# Swaps in a nanobody against a YdhG-like domain-containing protein

The target was a YdhG-like domain-containing protein from Cytophagia.

Target sequence: MEEELFNQVRDTIISKHPEVTEGTMMSSPGIQLKGKNFAFFYKRSLTVRLGRDFEPESEGIHKYELLNPFKTKPPLKDWFVISYEEAEKWPMLAEIALNQMRSSK

Starting nanobody, numbered sequentially: EVQLVESGGGLVQAGGSLRLFCAASGFKEFAPEMAWLRQAPGKRREWVADIWKSAFNVYADSVKDRFTISRDNAKNTVSLQMNSLKPEDTAIYFCARFSDWINLKYQATHRPIGYWGQGTQVTVSS

Backbone model:
């Protein structure tokens, strides 16, 4: 089940990184660093803040889209909705998003 | 049959360096994600570092900038270069293979790490 895998990814990254906590985003389960979400469960998918320069195909990821919470505006450029078809990549992508957030000043 | 064998441990003075090696055998292919963990006497096993197939490496805060994990896919080995060692780094060091995340979607059982080596002792004297 997609949500079960998300919860396992969340629990694993929390166990590895002391400042990472559970959260919520858009009323969905989320993962936070210092109160800021970098991942959440959305549309049965892992939705992660990978940054504008991330190129999913360079990591072999083909089933994704940009997060668009708007109906009449372009999608966000730094949040990616990663299909469950890419489930083996979800743990790595969560770590990448965390690293991006830690590296941002 | 799958085996992970750690080596390279020993006694070293604080500030010194050691390089640990993890040899993997019995896998059809080298796992996409390997890790080092450690266990100090009387403490729980703690995560040290991950290495991913894509060359993205992740480190625990306590070892960041001192330890380097690396991979040699041709030799099926992972290594851990440990510099600027401290007495608090004293532990048995284990390499591990993460359980296949894909299998969790079919069986509902979470196993983030599926295989462990026997460990190699690192002792850092002050």
């Amino acid at each position: 089940m997609e949500e079960e895998l998300f919860n396992q990814v969340r629990d694993t990254i929390i166990s590895k990184h002391p400042e990472v906590t559970e959260g919520t985003m858009m009323s969905s389960p989320g993962i936070q660093l210092k109160g800021k979400n970098f991942a959440f469960f959305y549309k049965r998918s892992l939705t992660v803040r990978l940054g504008r320069d991330f190129e999913p195909e360079s990591e072999g990821i083909h089933k994704y889209e940009l997060l668009n919470p708007f109906k009449t505006k372009p999608p966000l450029k730094d949040w990616f909705v990663i299909s469950y078809e890419e489930a083996e990549k979800w743990p790595m992508l969560a770590e990448i998003a965390l690293n991006q957030m830690r590296s941002s000043k | 049959e799958v085996q992970l064998v750690e080596s390279g441990g020993g006694l070293v003075q604080a500030g010194g360096s050691l390089r640990l090696f993890c040899a993997a055998s019995g896998f059809k292919e080298f796992a996409p994600e390997m890790a080092w963990l450690r266990q100090a006497p009387g403490k729980r096993r703690e995560w040290v570092a991950d290495i991913w197939k894509s060359a993205f490496n992740v480190y625990a805060d306590s070892v960041k900038d001192r330890f380097t994990i690396s991979r040699d896919n041709a030799k099926n080995t992972v290594s851990l270069q440990m510099n600027s060692l401290k007495p608090e780094d004293t532990a048995i060091y284990f390499c591990a293979r993460f359980s296949d995340w894909i299998n969790l979607k079919y069986q509902a059982t979470h196993r983030p790490i599926g295989y462990w080596g026997q460990g190699t002792q690192v002792t850092v004297s002050s």

All structures and effects here were computed, and none was confirmed by experiment.

## V58->T

The V58->T variant showed reduced predicted binding and was dropped. V58, in the binder's CDR2, had rested against target E95, whereas threonine gave no reliable docking. The two side chains are similar in size, so the added hydroxyl was the likelier problem.

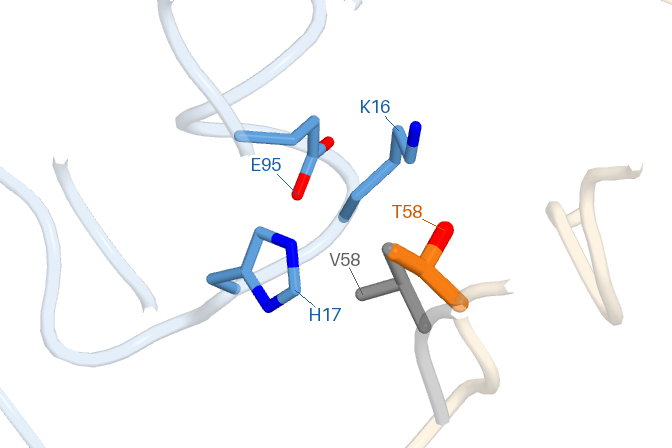
V58->T near target K16, H17 and E95, with the old side chain gray, the new one orange and target residues blue. Dashes in these pictures mark polar contacts in a single prediction; the description keeps to bonds found in a majority of the models.

## A108->G + T109->P

Compared with the parent, the binder carrying A108->G + T109->P gained predicted affinity and became the new parent. Both original CDR3 residues had only grazed target Q8. P109 now packed against target D11, G108 brushed Q8 and D11, and binder Y106 settled against target N7 and Q8. Glycine frees the backbone while proline restricts it, so together they may have reshaped the loop.

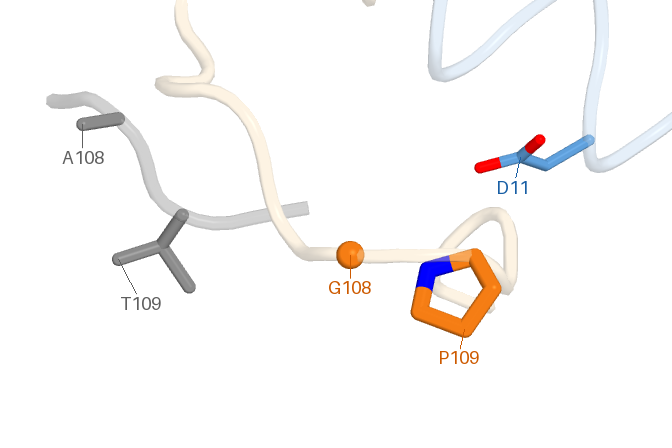
A108->G + T109->P near target D11, with the old binder overlaid on the new pose.

## G108->T

With G108->T, the binder's modelled hold was essentially unchanged, and glycine stayed. Threonine lost the light touches on target Q8 and D11, suggesting that they contributed little.

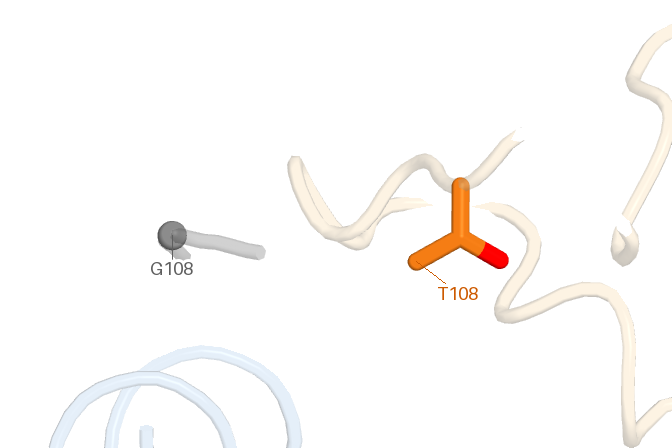
G108->T, with the old binder overlaid on the new pose and no target residue near enough to draw.

## W101->F

The W101->F variant showed about the same predicted binding and was not kept. Either ring at this CDR3 position lay against target L5, Q8 and P91, so tryptophan's extra bulk seemed unnecessary in this parent.

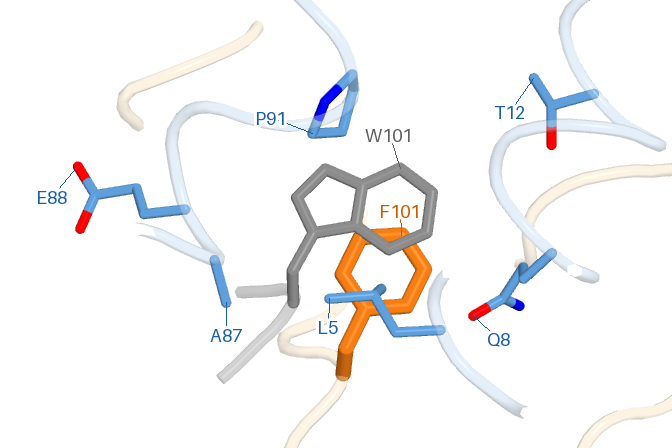
W101->F among target L5, Q8, T12, A87, E88 and P91.

## R111->G

Relative to the parent, R111->G brought a gain in predicted affinity and was carried forward. The CDR3 arginine had packed against target T12, which glycine hardly reached. Binder Y106 also lost its packing on target N7 and its hydrogen bond to D11, and binder P109 left D11. These losses do not explain the improvement.

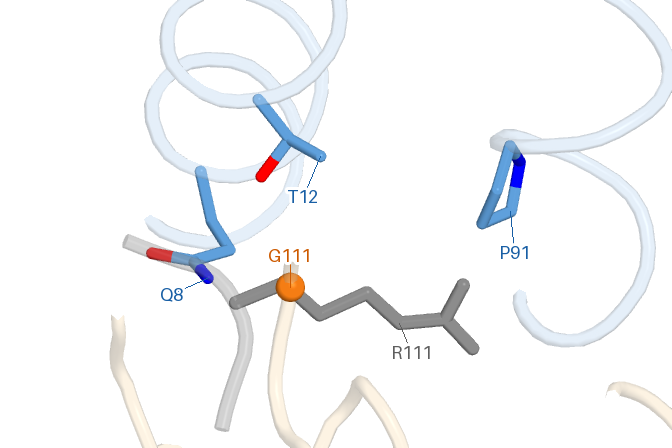
R111->G near target Q8, T12 and P91.

## F56->Y

With F56->Y, the predicted hold loosened sharply, so the parent stood. F56 in CDR2 had covered target M92, E95 and I96, but the variant could not be placed with confidence. Tyrosine adds only a hydroxyl, and the contacts leave so large a loss unexplained.

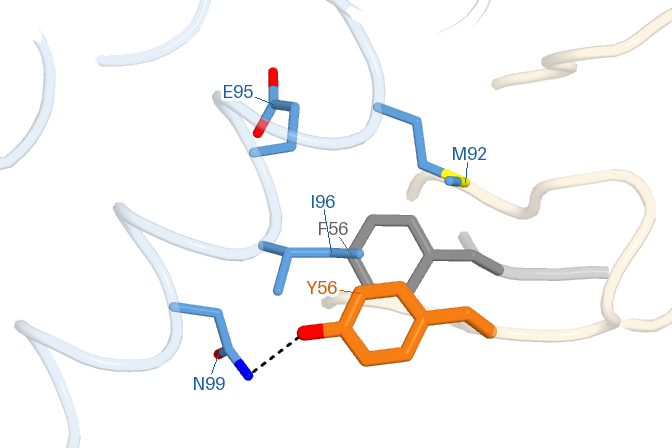
F56->Y beside target M92, E95, I96 and N99.

## F30->S + W52->F + F56->Y + D100->Y

This four-swap variant showed improved predicted binding and became the parent. In CDR3, D100 had lacked a stable partner, whereas Y100 spread across target L5, Q8, V9, T12 and P91, taking over Q8, V9 and T12 from binder W101. Binder E33 gained a salt bridge to target K16, and binder F98 met target T12.

In CDR2, F52 kept tryptophan's contacts with target P91, M92 and E95, and Y56 kept phenylalanine's, despite its poor showing alone. Binder position 30 made no lasting contact either way. Replacing a carboxylate with a ring beside a largely nonpolar patch plausibly helped, but no single swap can take the credit.

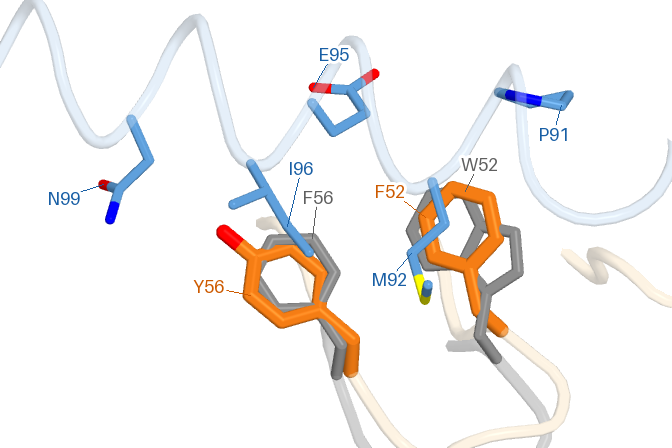
W52->F + F56->Y against target P91, M92, E95, I96 and N99.

## S54->N + V58->A

Against the parent, the binder carrying S54->N + V58->A showed little change in predicted affinity and was set aside. N54, like serine, only skimmed target E59 and M92, while A58 traded valine's packing on target E95 for glancing contact with E95 and N99. The pose moved, bringing binder F98 onto target K16 and binder I102 onto target L5, which may have compensated.

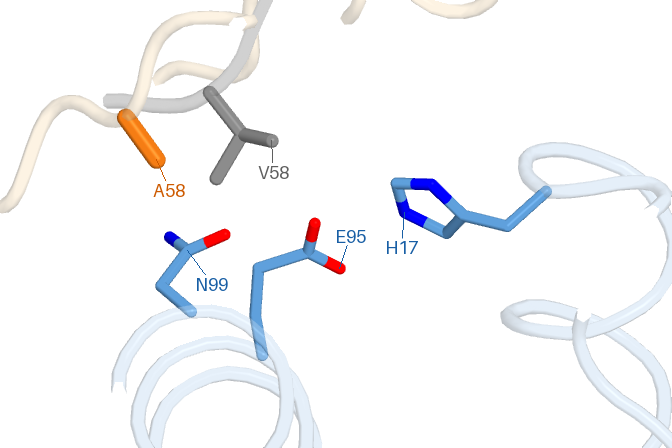
V58->A near target H17, E95 and N99.

## A31->K + E33->T

With A31->K + E33->T in CDR1, the computed hold loosened, and neither swap was kept. Binder position 31 had no stable contact before or after, while T33 lost glutamate's salt bridge to target K16. That missing charge pair was the likeliest cause, though the swaps were not separated.

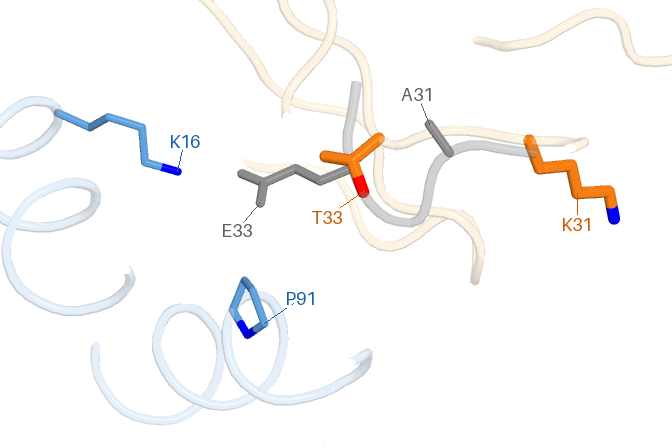
A31->K + E33->T near target K16 and P91.

## E33->W

The E33->W variant showed weaker predicted binding and was discarded. Tryptophan exchanged the bridge to target K16 for packing on T12 and P91. Meanwhile binder F98 and Y100 came off target T12, and binder Y56 came off target E95. The bulky ring apparently competed with its neighbors as well as removing a useful charge.

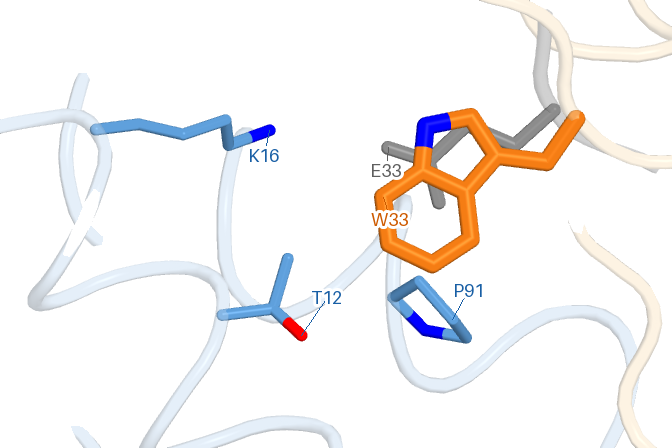
E33->W beside target T12, K16 and P91.

## K53->R + F98->I

Compared with the parent, K53->R + F98->I lost predicted affinity and went no further. R53 in CDR2 preserved lysine's salt bridge to target E88. I98 in CDR3, however, lost the ring's contact with target T12, and binder E33 let go of target K16. That points toward position 98 without proving it.

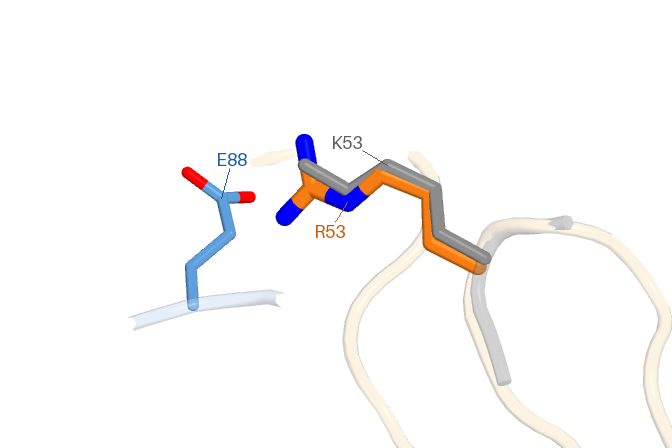
K53->R beside target E88.

## F52->M + Y56->W + Y100->D + P112->N

With these four swaps, the modelled hold loosened greatly, and the parent was retained. Binder F52 and Y56 had covered the target helix around M92, binder Y100 the patch around V9, and binder P112 had leaned on target T12. No dependable complex emerged afterward. Disturbing several packing sites at once probably cost too much, but the blame cannot be divided.

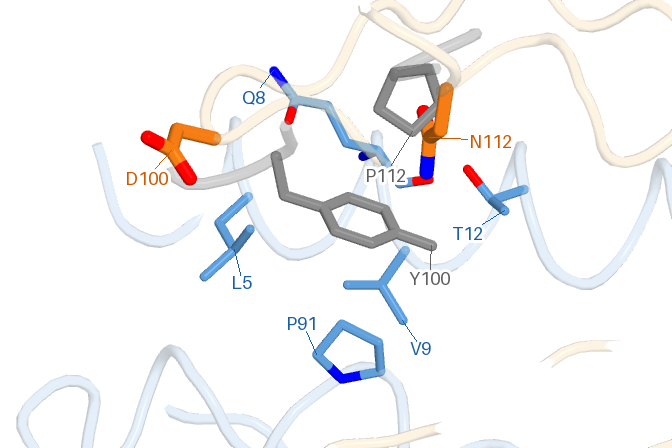
Y100->D + P112->N overlaid on the parent's pose, near target L5, Q8, V9, T12 and P91.

## F52->L

The F52->L variant showed greatly reduced predicted binding and was rejected. Phenylalanine had sat against target P91, M92 and E95, and leucine left the docking uncertain. Since tryptophan had also fitted there, this site seemed to need a flat aromatic face beyond simple hydrophobicity.

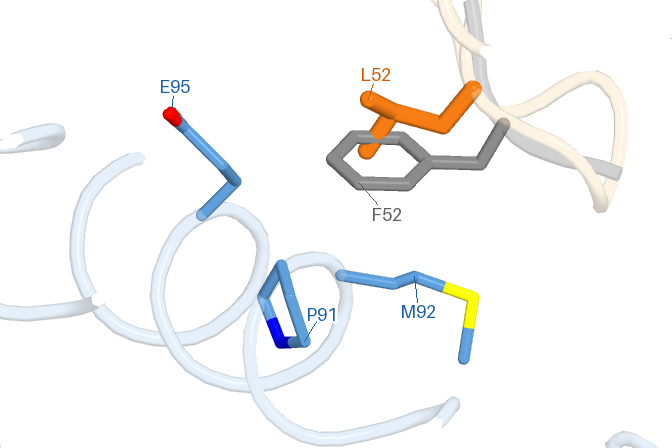
F52->L against target P91, M92 and E95.

## D50->H

Next to the parent, the binder carrying D50->H suffered a large loss of predicted affinity and was dropped. D50 in CDR2 had packed against target K16 and formed a salt bridge with it, despite the like charge of target E95 nearby. Histidine gave no trustworthy pose, plausibly because a bulkier, mostly neutral ring cannot replace that charge pair.

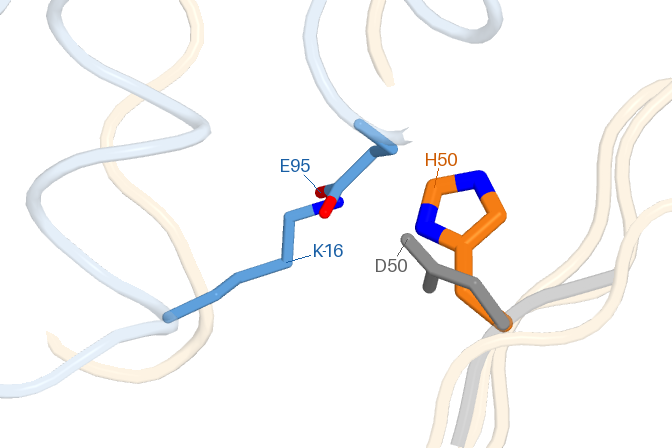
D50->H overlaid on the parent's pose, near target K16 and E95.

## P32->R + D50->W + Y100->V + L104->N

With this set, the predicted hold became far looser, and nothing was carried forward. Binder P32 had touched target E88, D50 had paired with target K16, Y100 had covered the patch around target V9, and L104 had met target M1. The variant found no convincing placement. Losing D50 may have been enough, judging by the histidine result.

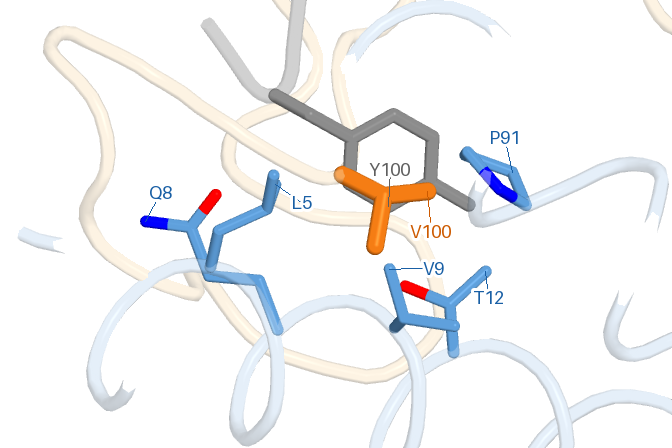
Y100->V overlaid on the parent's pose, near target L5, Q8, V9, T12 and P91.

## S54->T + Y56->A + Y100->L + L104->K

This variant showed much weaker predicted binding and was abandoned. Binder T54 gained a hydrogen bond to target E59, but A56 lost target M92, E95 and I96, and K104 lost target M1. Binder L100 kept target Q8, V9 and P91 while missing L5 and T12. The pose shifted, and binder E33's bridge to target K16 broke. The new contacts apparently could not offset these losses.

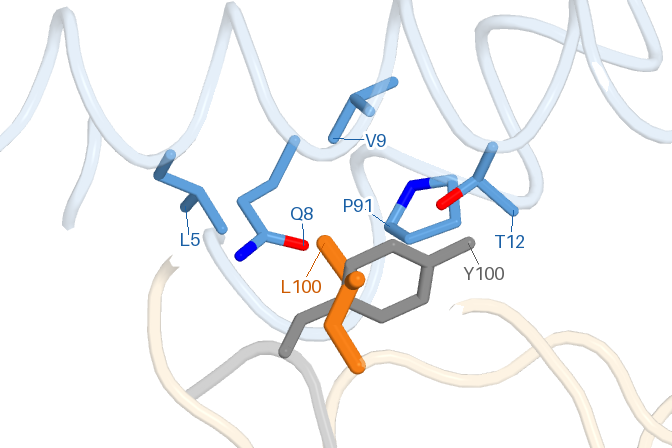
Y100->L among target L5, Q8, V9, T12 and P91.

## W101->F, revisited

Compared with the current parent, W101->F produced a gain in predicted affinity and was adopted. Tryptophan now reached only target L5, whereas phenylalanine fitted against L5, A87 and E88. Binder L104 added packing on target E4 and L5, and binder Y106 made a backbone hydrogen bond to target Q8, although binder F98 and Y100 left target T12. The same swap had been neutral earlier, so the smaller ring may have paid off only with bulky Y100 next door.

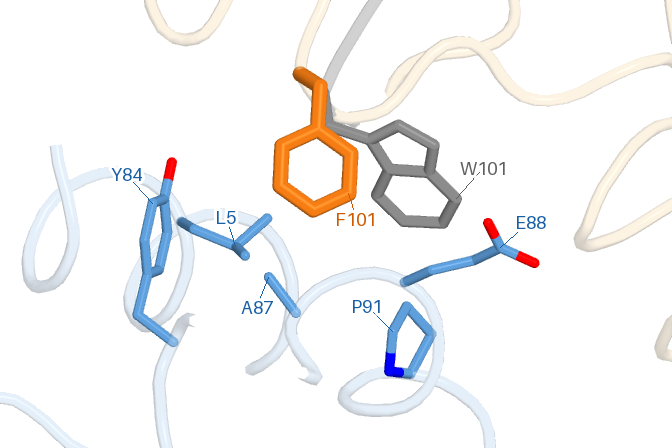
W101->F among target L5, Y84, A87, E88 and P91.

## V58->S

With V58->S, the computed hold loosened drastically, and valine stayed. Serine lost the contact with target E95, and in the altered pose binder Y56 also left E95, while binder F101 left target L5 and A87. Both hydroxyl-bearing replacements hurt, yet alanine was tolerated alongside S54->N, suggesting that polarity mattered more than size.

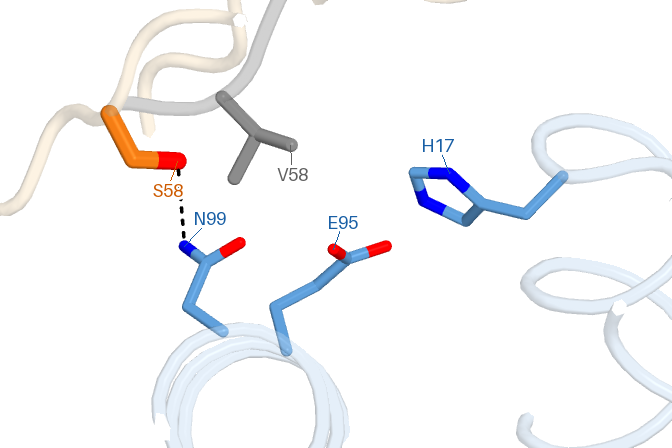
V58->S near target H17, E95 and N99.

## The best design and what this target wants

The best design carried F30->S + W52->F + F56->Y + D100->Y + W101->F + A108->G + T109->P + R111->G. Its predicted binding was far better than the starting nanobody's, with a confidently modelled interface.

Final sequence: EVQLVESGGGLVQAGGSLRLFCAASGFKESAPEMAWLRQAPGKRREWVADIFKSAYNVYADSVKDRFTISRDNAKNTVSLQMNSLKPEDTAIYFCARFSYFINLKYQGPHGPIGYWGQGTQVTVSS

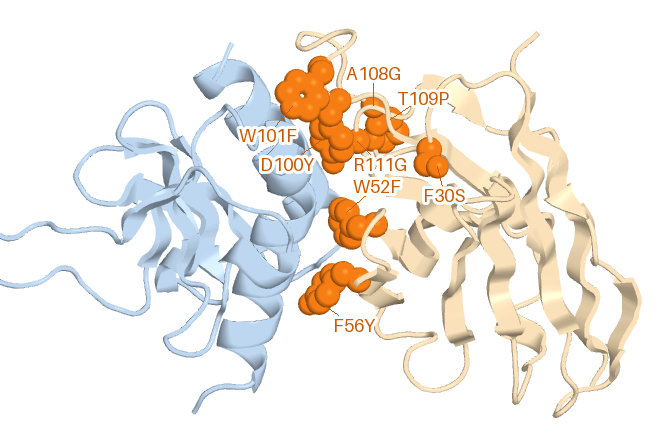
The final complex, with the target pale blue, the binder pale orange and the changed side chains as orange spheres.

The predictions favored aromatic rings against the target's helices: binder positions 52 and 56 over target P91, M92, E95 and I96, and binder Y100 over target L5, Q8, V9 and P91. Beside that tyrosine, they preferred phenylalanine to tryptophan at 101. They also favored acidic residues at binder 33 and 50 facing target K16. A positive side chain at binder 53 paired with target E88, though its necessity was untested.

The changes to avoid, by these predictions, were removing either acid, putting an aliphatic residue at binder 52, and placing a hydroxyl at binder 58. Swaps at 56 and 101 depended on the rest of the binder, so they deserve rechecking whenever the parent changes.